# A helical minibinder for nucleoid-associated protein DCX74_01205

We begin with an 82-residue minibinder that lays two helices against a mostly helical, acid-rich face of its target, the nucleoid-associated protein DCX74_01205 from Bacillota. All structures and binding effects here are computed rather than measured.

The starting binder: SEAEIARLEREYAAVMAEYREVRDEVDALQARGHAAYHSPAGETPGERARREARQQELIDRTGELVMELRSIQRQLERARAQ

The target, possibly one domain of the full protein: MNLQNMMMQARKMQKDIEKTKSELESKDYEGNSQFVTAVVSGNGKLKSINIDMEELASDDREILEDMVLVAVNNAIDKMEKDKEEKFGKYGQMFNGLM

Co-folded model of the target and the binder:
Amino acid sequence: MNLQNMMMQARKMQKDIEKTKSELESKDYEGNSQFVTAVVSGNGKLKSINIDMEELASDDREILEDMVLVAVNNAIDKMEKDKEEKFGKYGQMFNGLM
Amino acid sequence: SEAEIARLEREYAAVMAEYREVRDEVDALQARGHAAYHSPAGETPGERARREARQQELIDRTGELVMELRSIQRQLERARAQ
């Protein structure tokens, strides 16, 4: 394989990675607990929280905080899984280049 | 009655204790999954599947326990209001 072909392959791979990154960063990932839905963007921003509970009693703060943490972490889990699935094919080349 | 209120309060405390134990395990499983995503050793697909299944089971269990706690709270409100 000559140097010209290697450079063209690297440019193509870089372009594919940039496209994949852009697509993933534009995606939203939804996470759920029993009463909370959280949405996280592919660039790591928490975008929204929806709480599907009736009016909170004064005693529900601990449970609500827990439910929010579970939902947000569930959304992050989905984002991380999608990134691993989409970038896994590049992992060996990345480790070689980095 | 005072006896019924006391029984409901004990039941609430017992369910709340179970809720906290399950909640702590959910937190530990989610932390393990996040660590595996950032670790070269990671998890095997089988390990991930088992962790995800257990995690979902426990998340569902926390929801069940919260519904039970709310039911006990409503019973306490009625018993105290007479």
């Amino acid at each position: 394989m000559n140097l010209q072909n290697m450079m063209m392959q690297a440019r193509k791979m870089q372009k594919d990675i940039e496209k994949t990154k852009s697509e993933l960063e534009s995606k939203d990932y939804e996470g759920n607990s029993q009463f909370v839905t959280a949405v996280v963007s592919g660039n790591g921003k928490l975008k929204s929280i929806n709480i599907d509970m009736e009016e909170l009693a004064s005693d529900d703060r601990e449970i609500l905080e827990d439910m929010v943490l579970v939902a947000v972490n569930n959304a992050i889990d989905k984002m991380e899984k999608d990134k691993e699935e989409k970038f896994g094919k590049y992992g060996q080349m990345f480790n070689g280049l980095m | 009655s005072e006896a019924e209120i006391a029984r409901l309060e004990r039941e609430y405390a017992a369910v709340m204790a179970e809720y906290r134990e399950v909640r702590d395990e959910v937190d530990a499983l989610q932390a393990r999954g996040h660590a595996a995503y950032h670790s070269p050793a990671g998890e095997t697909p089988g390990e991930r599947a088992r962790r995800e299944a257990r995690q979902q089971e426990l998340i569902d269990r926390t929801g069940e326990l919260v519904m039970e706690l709310r039911s006990i709270q409503r019973q306490l409100e009625r018993a105290r209001a007479q």

On the binder's first helix, Y19, R20 and R23 cover target E62, I63 and D66. Binder V26 and Q30 meet target V70, and binder Y37 lies against target E80 and E84. The second helix runs back alongside, with binder R48 at target E84, binder I59 on target V70, and binder V66 and M67 on target F35.

Each step mutates the best binder so far, which we call the reference.

## The first helix and the start of the second

We start with Y37→D, which is predicted to make a far inferior binder. The tyrosine rests on target E80 and E84, whereas with aspartate the binder cannot be placed reliably at all. Repulsion between the new acid and those glutamates is a reasonable inference. We keep the starting design.

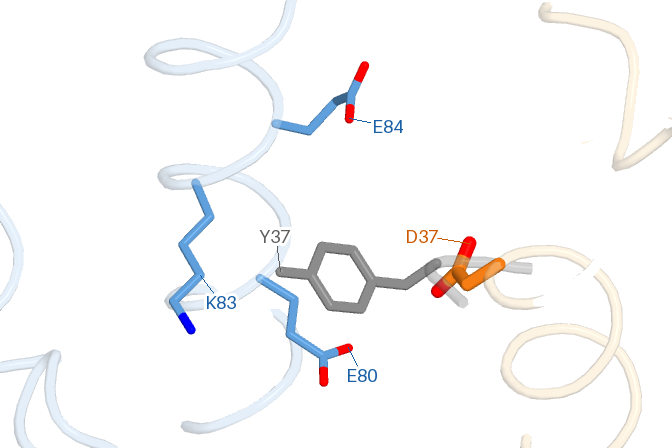
Y37→D beside target E80, K83 and E84, with the old side chain gray, the new one orange and target residues blue. Throughout, dashed lines are the polar contacts of just the one model drawn; a bond that most other predictions lack is treated as absent in the text.

D27→F/Y37→I is favorable for predicted binding. Binder D27 has no stable partner, but phenylalanine spreads over target D66, L69 and V70. Isoleucine keeps the contact with target E80, and binder Q30 gains hydrogen bonds to target N73 and N74. Covering a hydrophobic patch plausibly helps, though this step cannot divide the credit. Both mutations enter the reference.

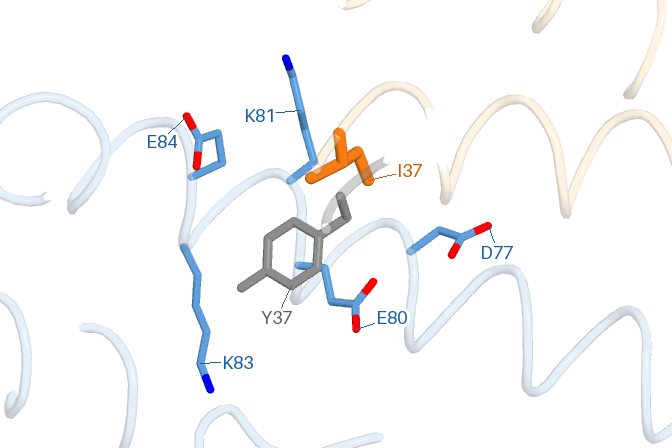
Y37→I among target D77, E80, K81 and E84.

The R48→H mutation leaves predicted affinity about where it is. In the reference, this arginine, early in the second helix, leans on target K81 despite their shared positive charge. Histidine keeps the contact without the charge conflict, so that conflict seems to cost little. We retain arginine.

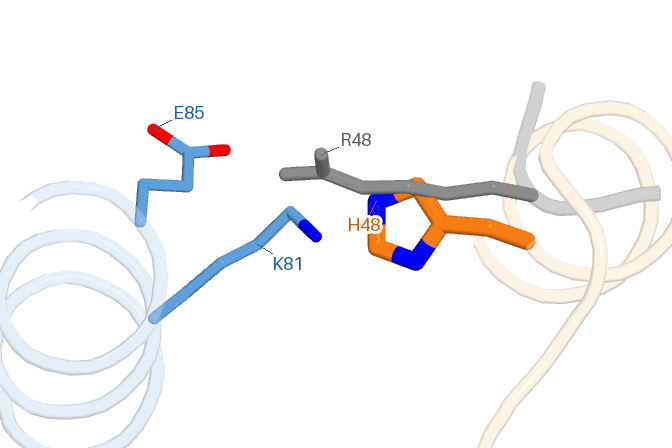
R48→H near target K81 and E85.

Next, F27→R raises a flag for a predicted loss of affinity. Arginine forms a salt bridge with target D66 and still reaches target L69, but it leaves target V70, as does binder V26. Binder Q30 also loses hydrogen bonds. Even on an acidic target, this spot appears to value nonpolar coverage above an extra charge pair. Phenylalanine stays.

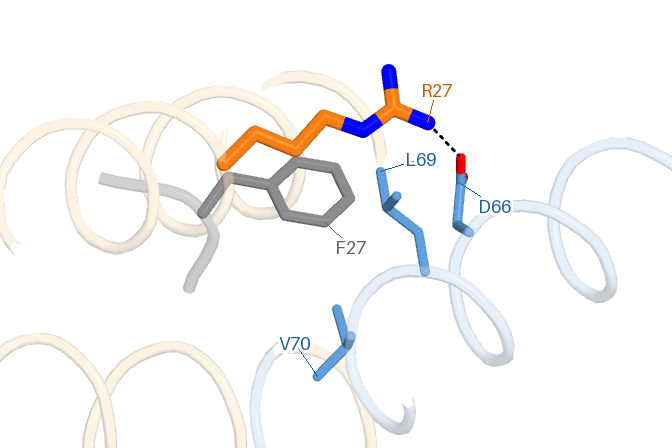
F27→R with target D66, L69 and V70.

For the V26→D/R48→N variant, the modelled interface binds worse. Aspartate only grazes target V70, where valine sits snugly, and asparagine lets go of target K81. A charge beside a hydrophobic patch is the likelier culprit, since binder position 48 tolerates histidine, but neither mutation is tested alone. We take neither forward.

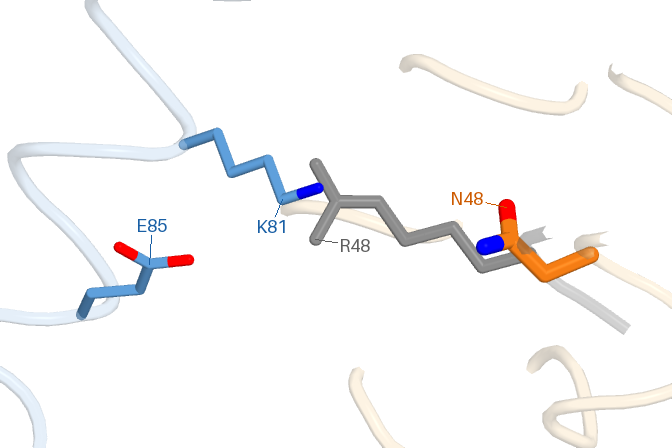
R48→N near target K81 and E85.

## Along the target helix, from I63 to K81

With Y19→H/R70→L installed, we expect an inferior binder. Histidine preserves the tyrosine's hydrogen bond to target D66 but loses target I63. On the second helix, binder R70 donates hydrogen bonds to the backbone of target E54 and E55, which a leucine side chain cannot do. Either loss could matter, and the reference stands.

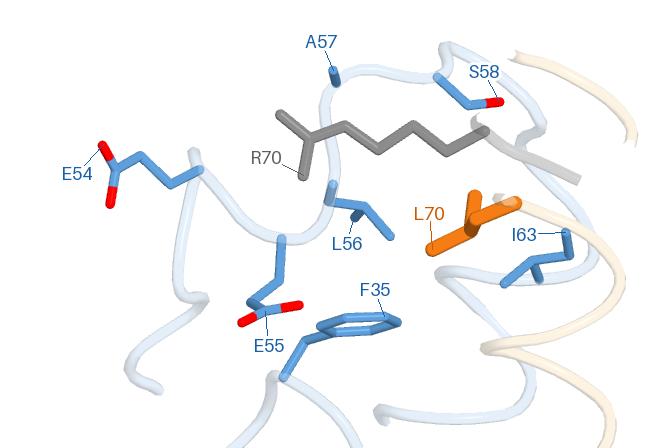
R70→L beside target F35, E54, E55, S58 and I63.

Y19→M is strongly unfavorable for computed binding. Methionine still touches target I63, but both the packing and the hydrogen bond with target D66 disappear. Tyrosine seems to do two jobs here, offering a ring to nonpolar surface and a hydroxyl to an acid. We keep it.

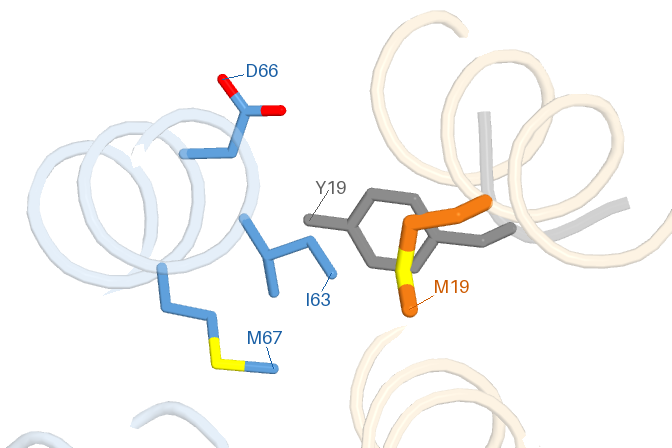
Y19→M with target I63, D66 and M67.

The Q30→D/M67→H pair compromises predicted affinity. Binder Q30 hydrogen-bonds to target N73, N74 and the backbone of V70. Aspartate, shorter and unable to donate, loses those bonds and brings its charge near target D77. Meanwhile, binder position 67 trades contact with target F35 for a hydrogen bond to target Q34. We cannot separate the effects, and both mutations are dropped.

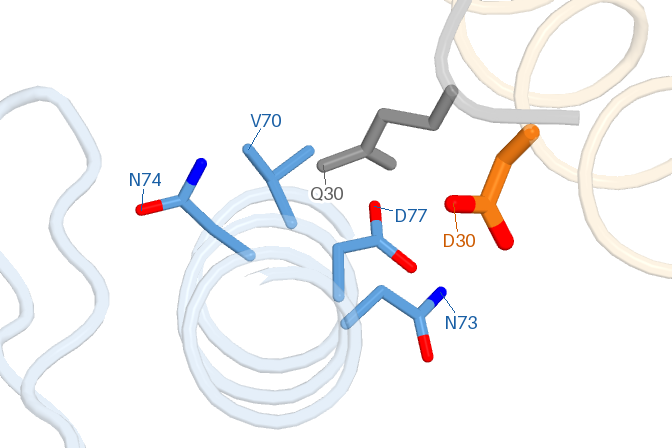
Q30→D among target V70, N73, N74 and D77.

R48→K registers as a possible non-event for predicted affinity. Lysine, like arginine, lies against target K81 and puts one positive charge beside another. With the local chemistry so similar, the tie makes sense, and the reference is unchanged.

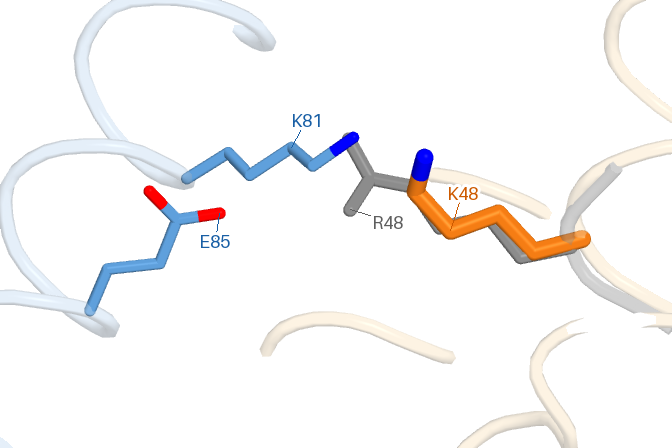
R48→K near target K81 and E85.

For R23→H/V66→I, the interface is computed to bind worse. Binder R23 forms salt bridges with target E62 and D66, while histidine reaches only the latter, through packing and a hydrogen bond. Isoleucine keeps the valine's partners, target F35, I63 and M67. That points toward the lost salt bridges, without proving it. Neither mutation is kept.

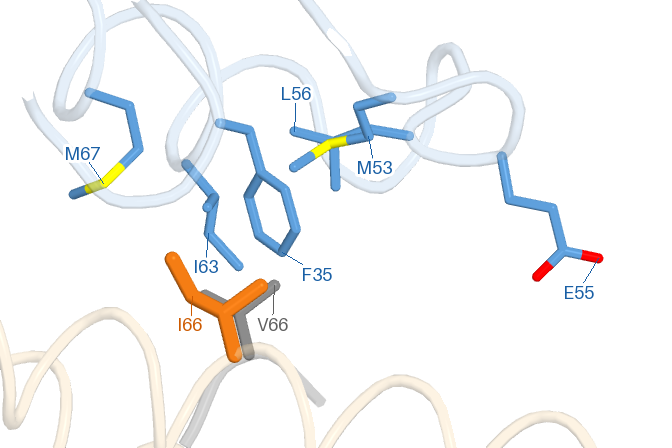
V66→I facing target F35, I63 and M67.

With Y19→L in place, the binder is predicted to be inferior. Leucine, like methionine, holds target I63 and gives up target D66, again suggesting that hydrophobicity alone is insufficient here. The contacts do not explain why methionine suffers more. Tyrosine remains.

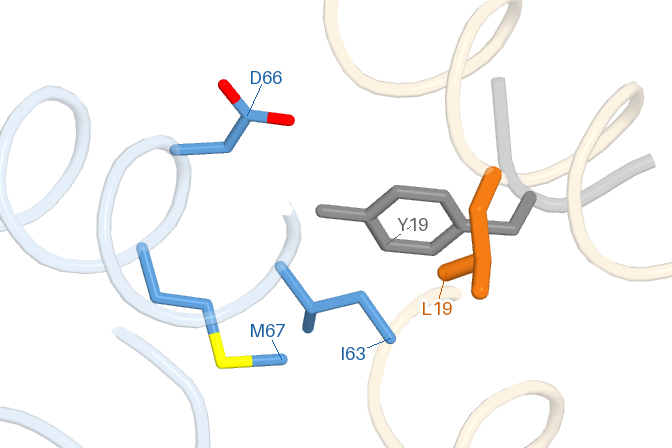
Y19→L with target I63, D66 and M67.

## The two ends of the interface

Q73→I is neutral for predicted binding. Late in the binder's second helix, glutamine just brushes A57 in a target loop, and isoleucine finds no lasting partner. Little is lost or gained, so the reference holds.

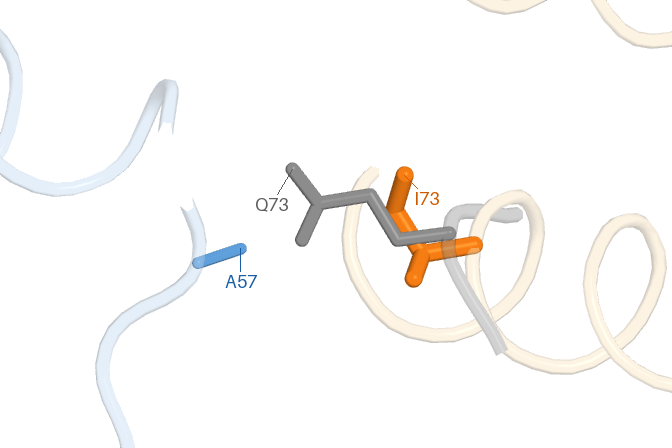
Q73→I near target A57.

The R20→F/R48→M mutations spare computed affinity. Phenylalanine replaces a salt bridge to target E62 with simple packing, and methionine lies on target K81 without the repulsion. Both effects may be small, or they may cancel. We carry neither forward.

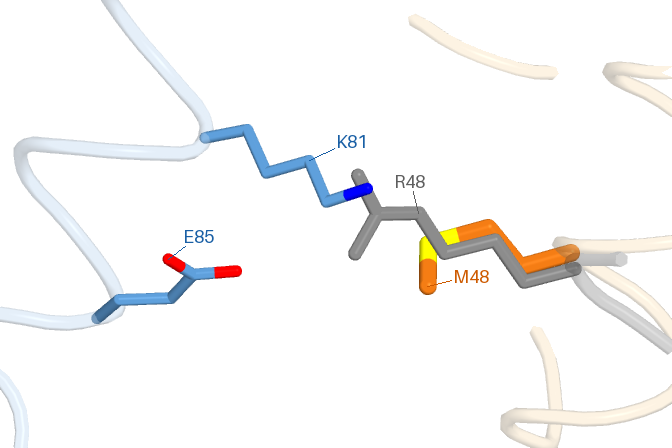
R48→M near target K81 and E85.

Q73→R raises a flag for a predicted gain in affinity. Where glutamine hardly reaches target A57, arginine settles against it and forms salt bridges with target D59 and D60. Binder Y12 also picks up a hydrogen bond to target D59. Since isoleucine achieves nothing here, length and positive charge are the likely advantages. This variant becomes the reference.

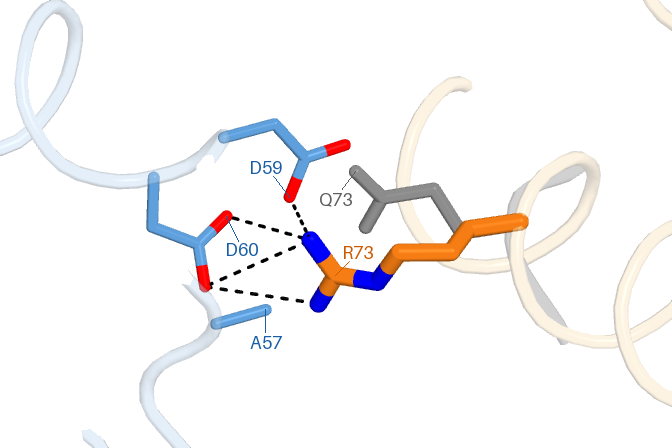
Q73→R with target A57, D59 and D60.

## The target helix from N73 to E85

For the Q30→M/D60→E variant, the modelled interface binds about the same. Methionine gives up the glutamine's hydrogen bonds but lies across target V70, N73 and N74. At binder position 60, the longer glutamate makes fuller contact with target Q34. Packing may compensate for the missing bonds, but we adopt neither mutation.

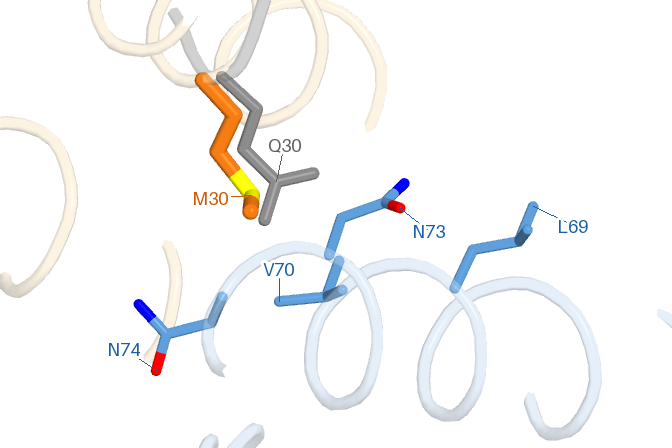
Q30→M among target L69, V70, N73 and N74.

With R48→Q installed, we expect an equivalent binder. In the current reference, the arginine sits by target K81 and also forms a salt bridge with target E85. Glutamine exchanges both repulsion and attraction for a hydrogen bond to target K81. The position again looks permissive, and arginine stays.

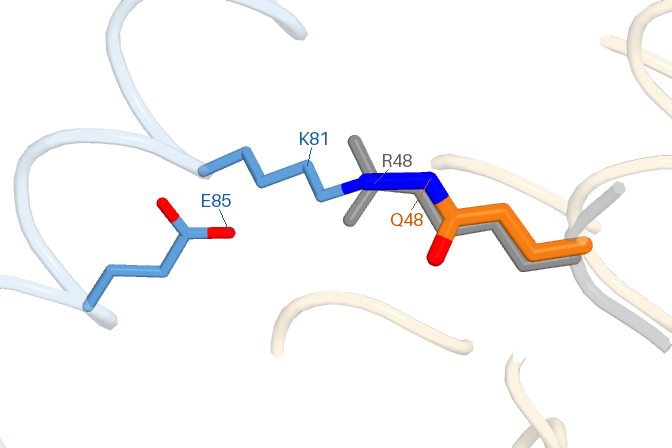
R48→Q near target K81 and E85.

## The target loops around F35 and E55

V66→S is neutral for computed binding. The binder's valine touches target F35 and I63, while the smaller, polar serine retains only the latter. This contact with the aromatic ring is apparently dispensable in the current reference, which we leave as it is.

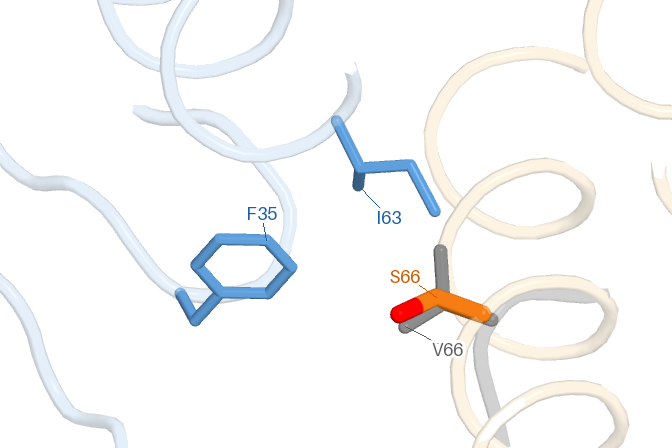
V66→S facing target F35 and I63.

The F27→Q/V66→F pair leaves predicted affinity roughly intact. Glutamine largely withdraws from target D66, L69 and V70, while the new phenylalanine adds target M53 and D60 to the valine's contacts. A gain on one helix may offset a loss on the other, although neither mutation is tried alone. The reference stands.

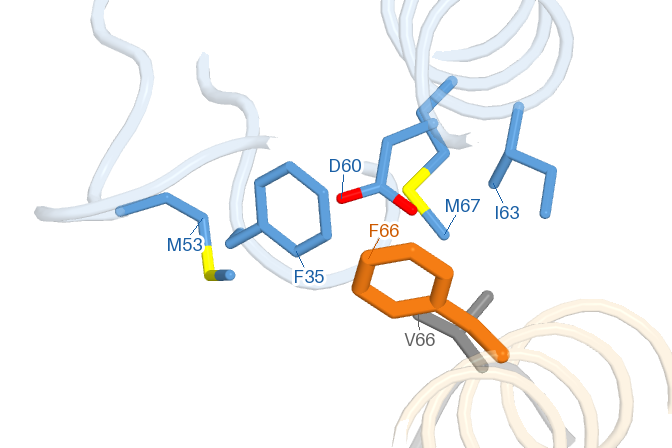
V66→F among target F35, M53, D60, I63 and M67.

R70→N raises a flag for a predicted drop in affinity. The arginine now hydrogen-bonds to the backbone of target E55 and pairs with target D60, and asparagine scarcely reaches either. Reach and charge both seem useful, which also fits the earlier variant carrying leucine here. We keep arginine.

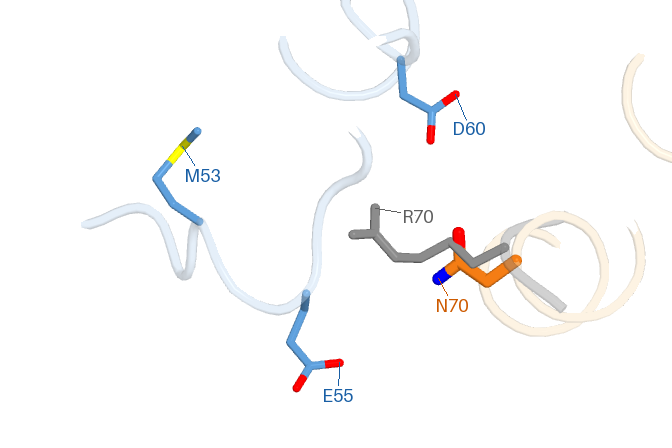
R70→N beside target M53, E55 and D60.

## What this target wants

The best design carries D27→F/Y37→I/Q73→R. It has a confidently modelled interface and is predicted to bind far better than the start.

Its sequence: SEAEIARLEREYAAVMAEYREVRDEVFALQARGHAAIHSPAGETPGERARREARQQELIDRTGELVMELRSIRRQLERARAQ

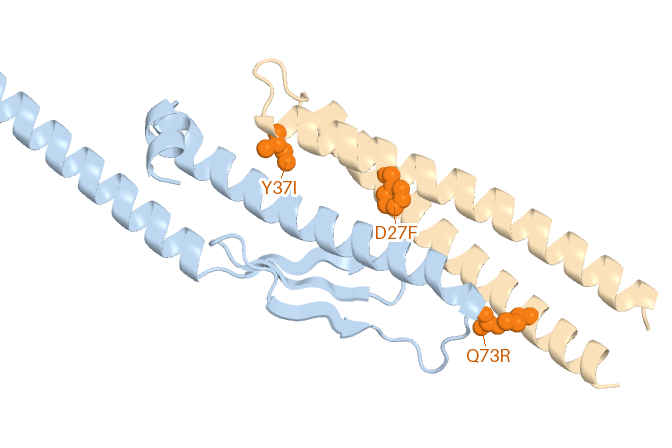
The whole final complex, with the target pale blue, the binder pale orange and side chains that differ from the start as orange spheres.

The predictions favor a nonpolar center with polar groups matched to the acids around it. On the binder's first helix, that means V26 and F27 covering target V70, and Y19 both packing on target I63 and hydrogen-bonding to target D66. Binder Q30 suits the target's asparagines, though methionine is tolerated in a paired change. Isoleucine serves at binder position 37, with its own contribution unresolved.

They also favor arginine where it reaches clustered acids or loop backbone: binder R23 at target E62 and D66, binder R70 at target E55 and D60, and binder R73 at target D59 and D60. Single mutations support the latter two. Binder positions 48 and 66 allow more freedom.

Above all, the predictions argue against aspartate at binder position 37, and less certainly against it at 26 and 30. They also disfavor replacing the binder's Y19 with methionine or leucine, shortening its R70, or trading the nonpolar coverage of its F27 for a salt bridge.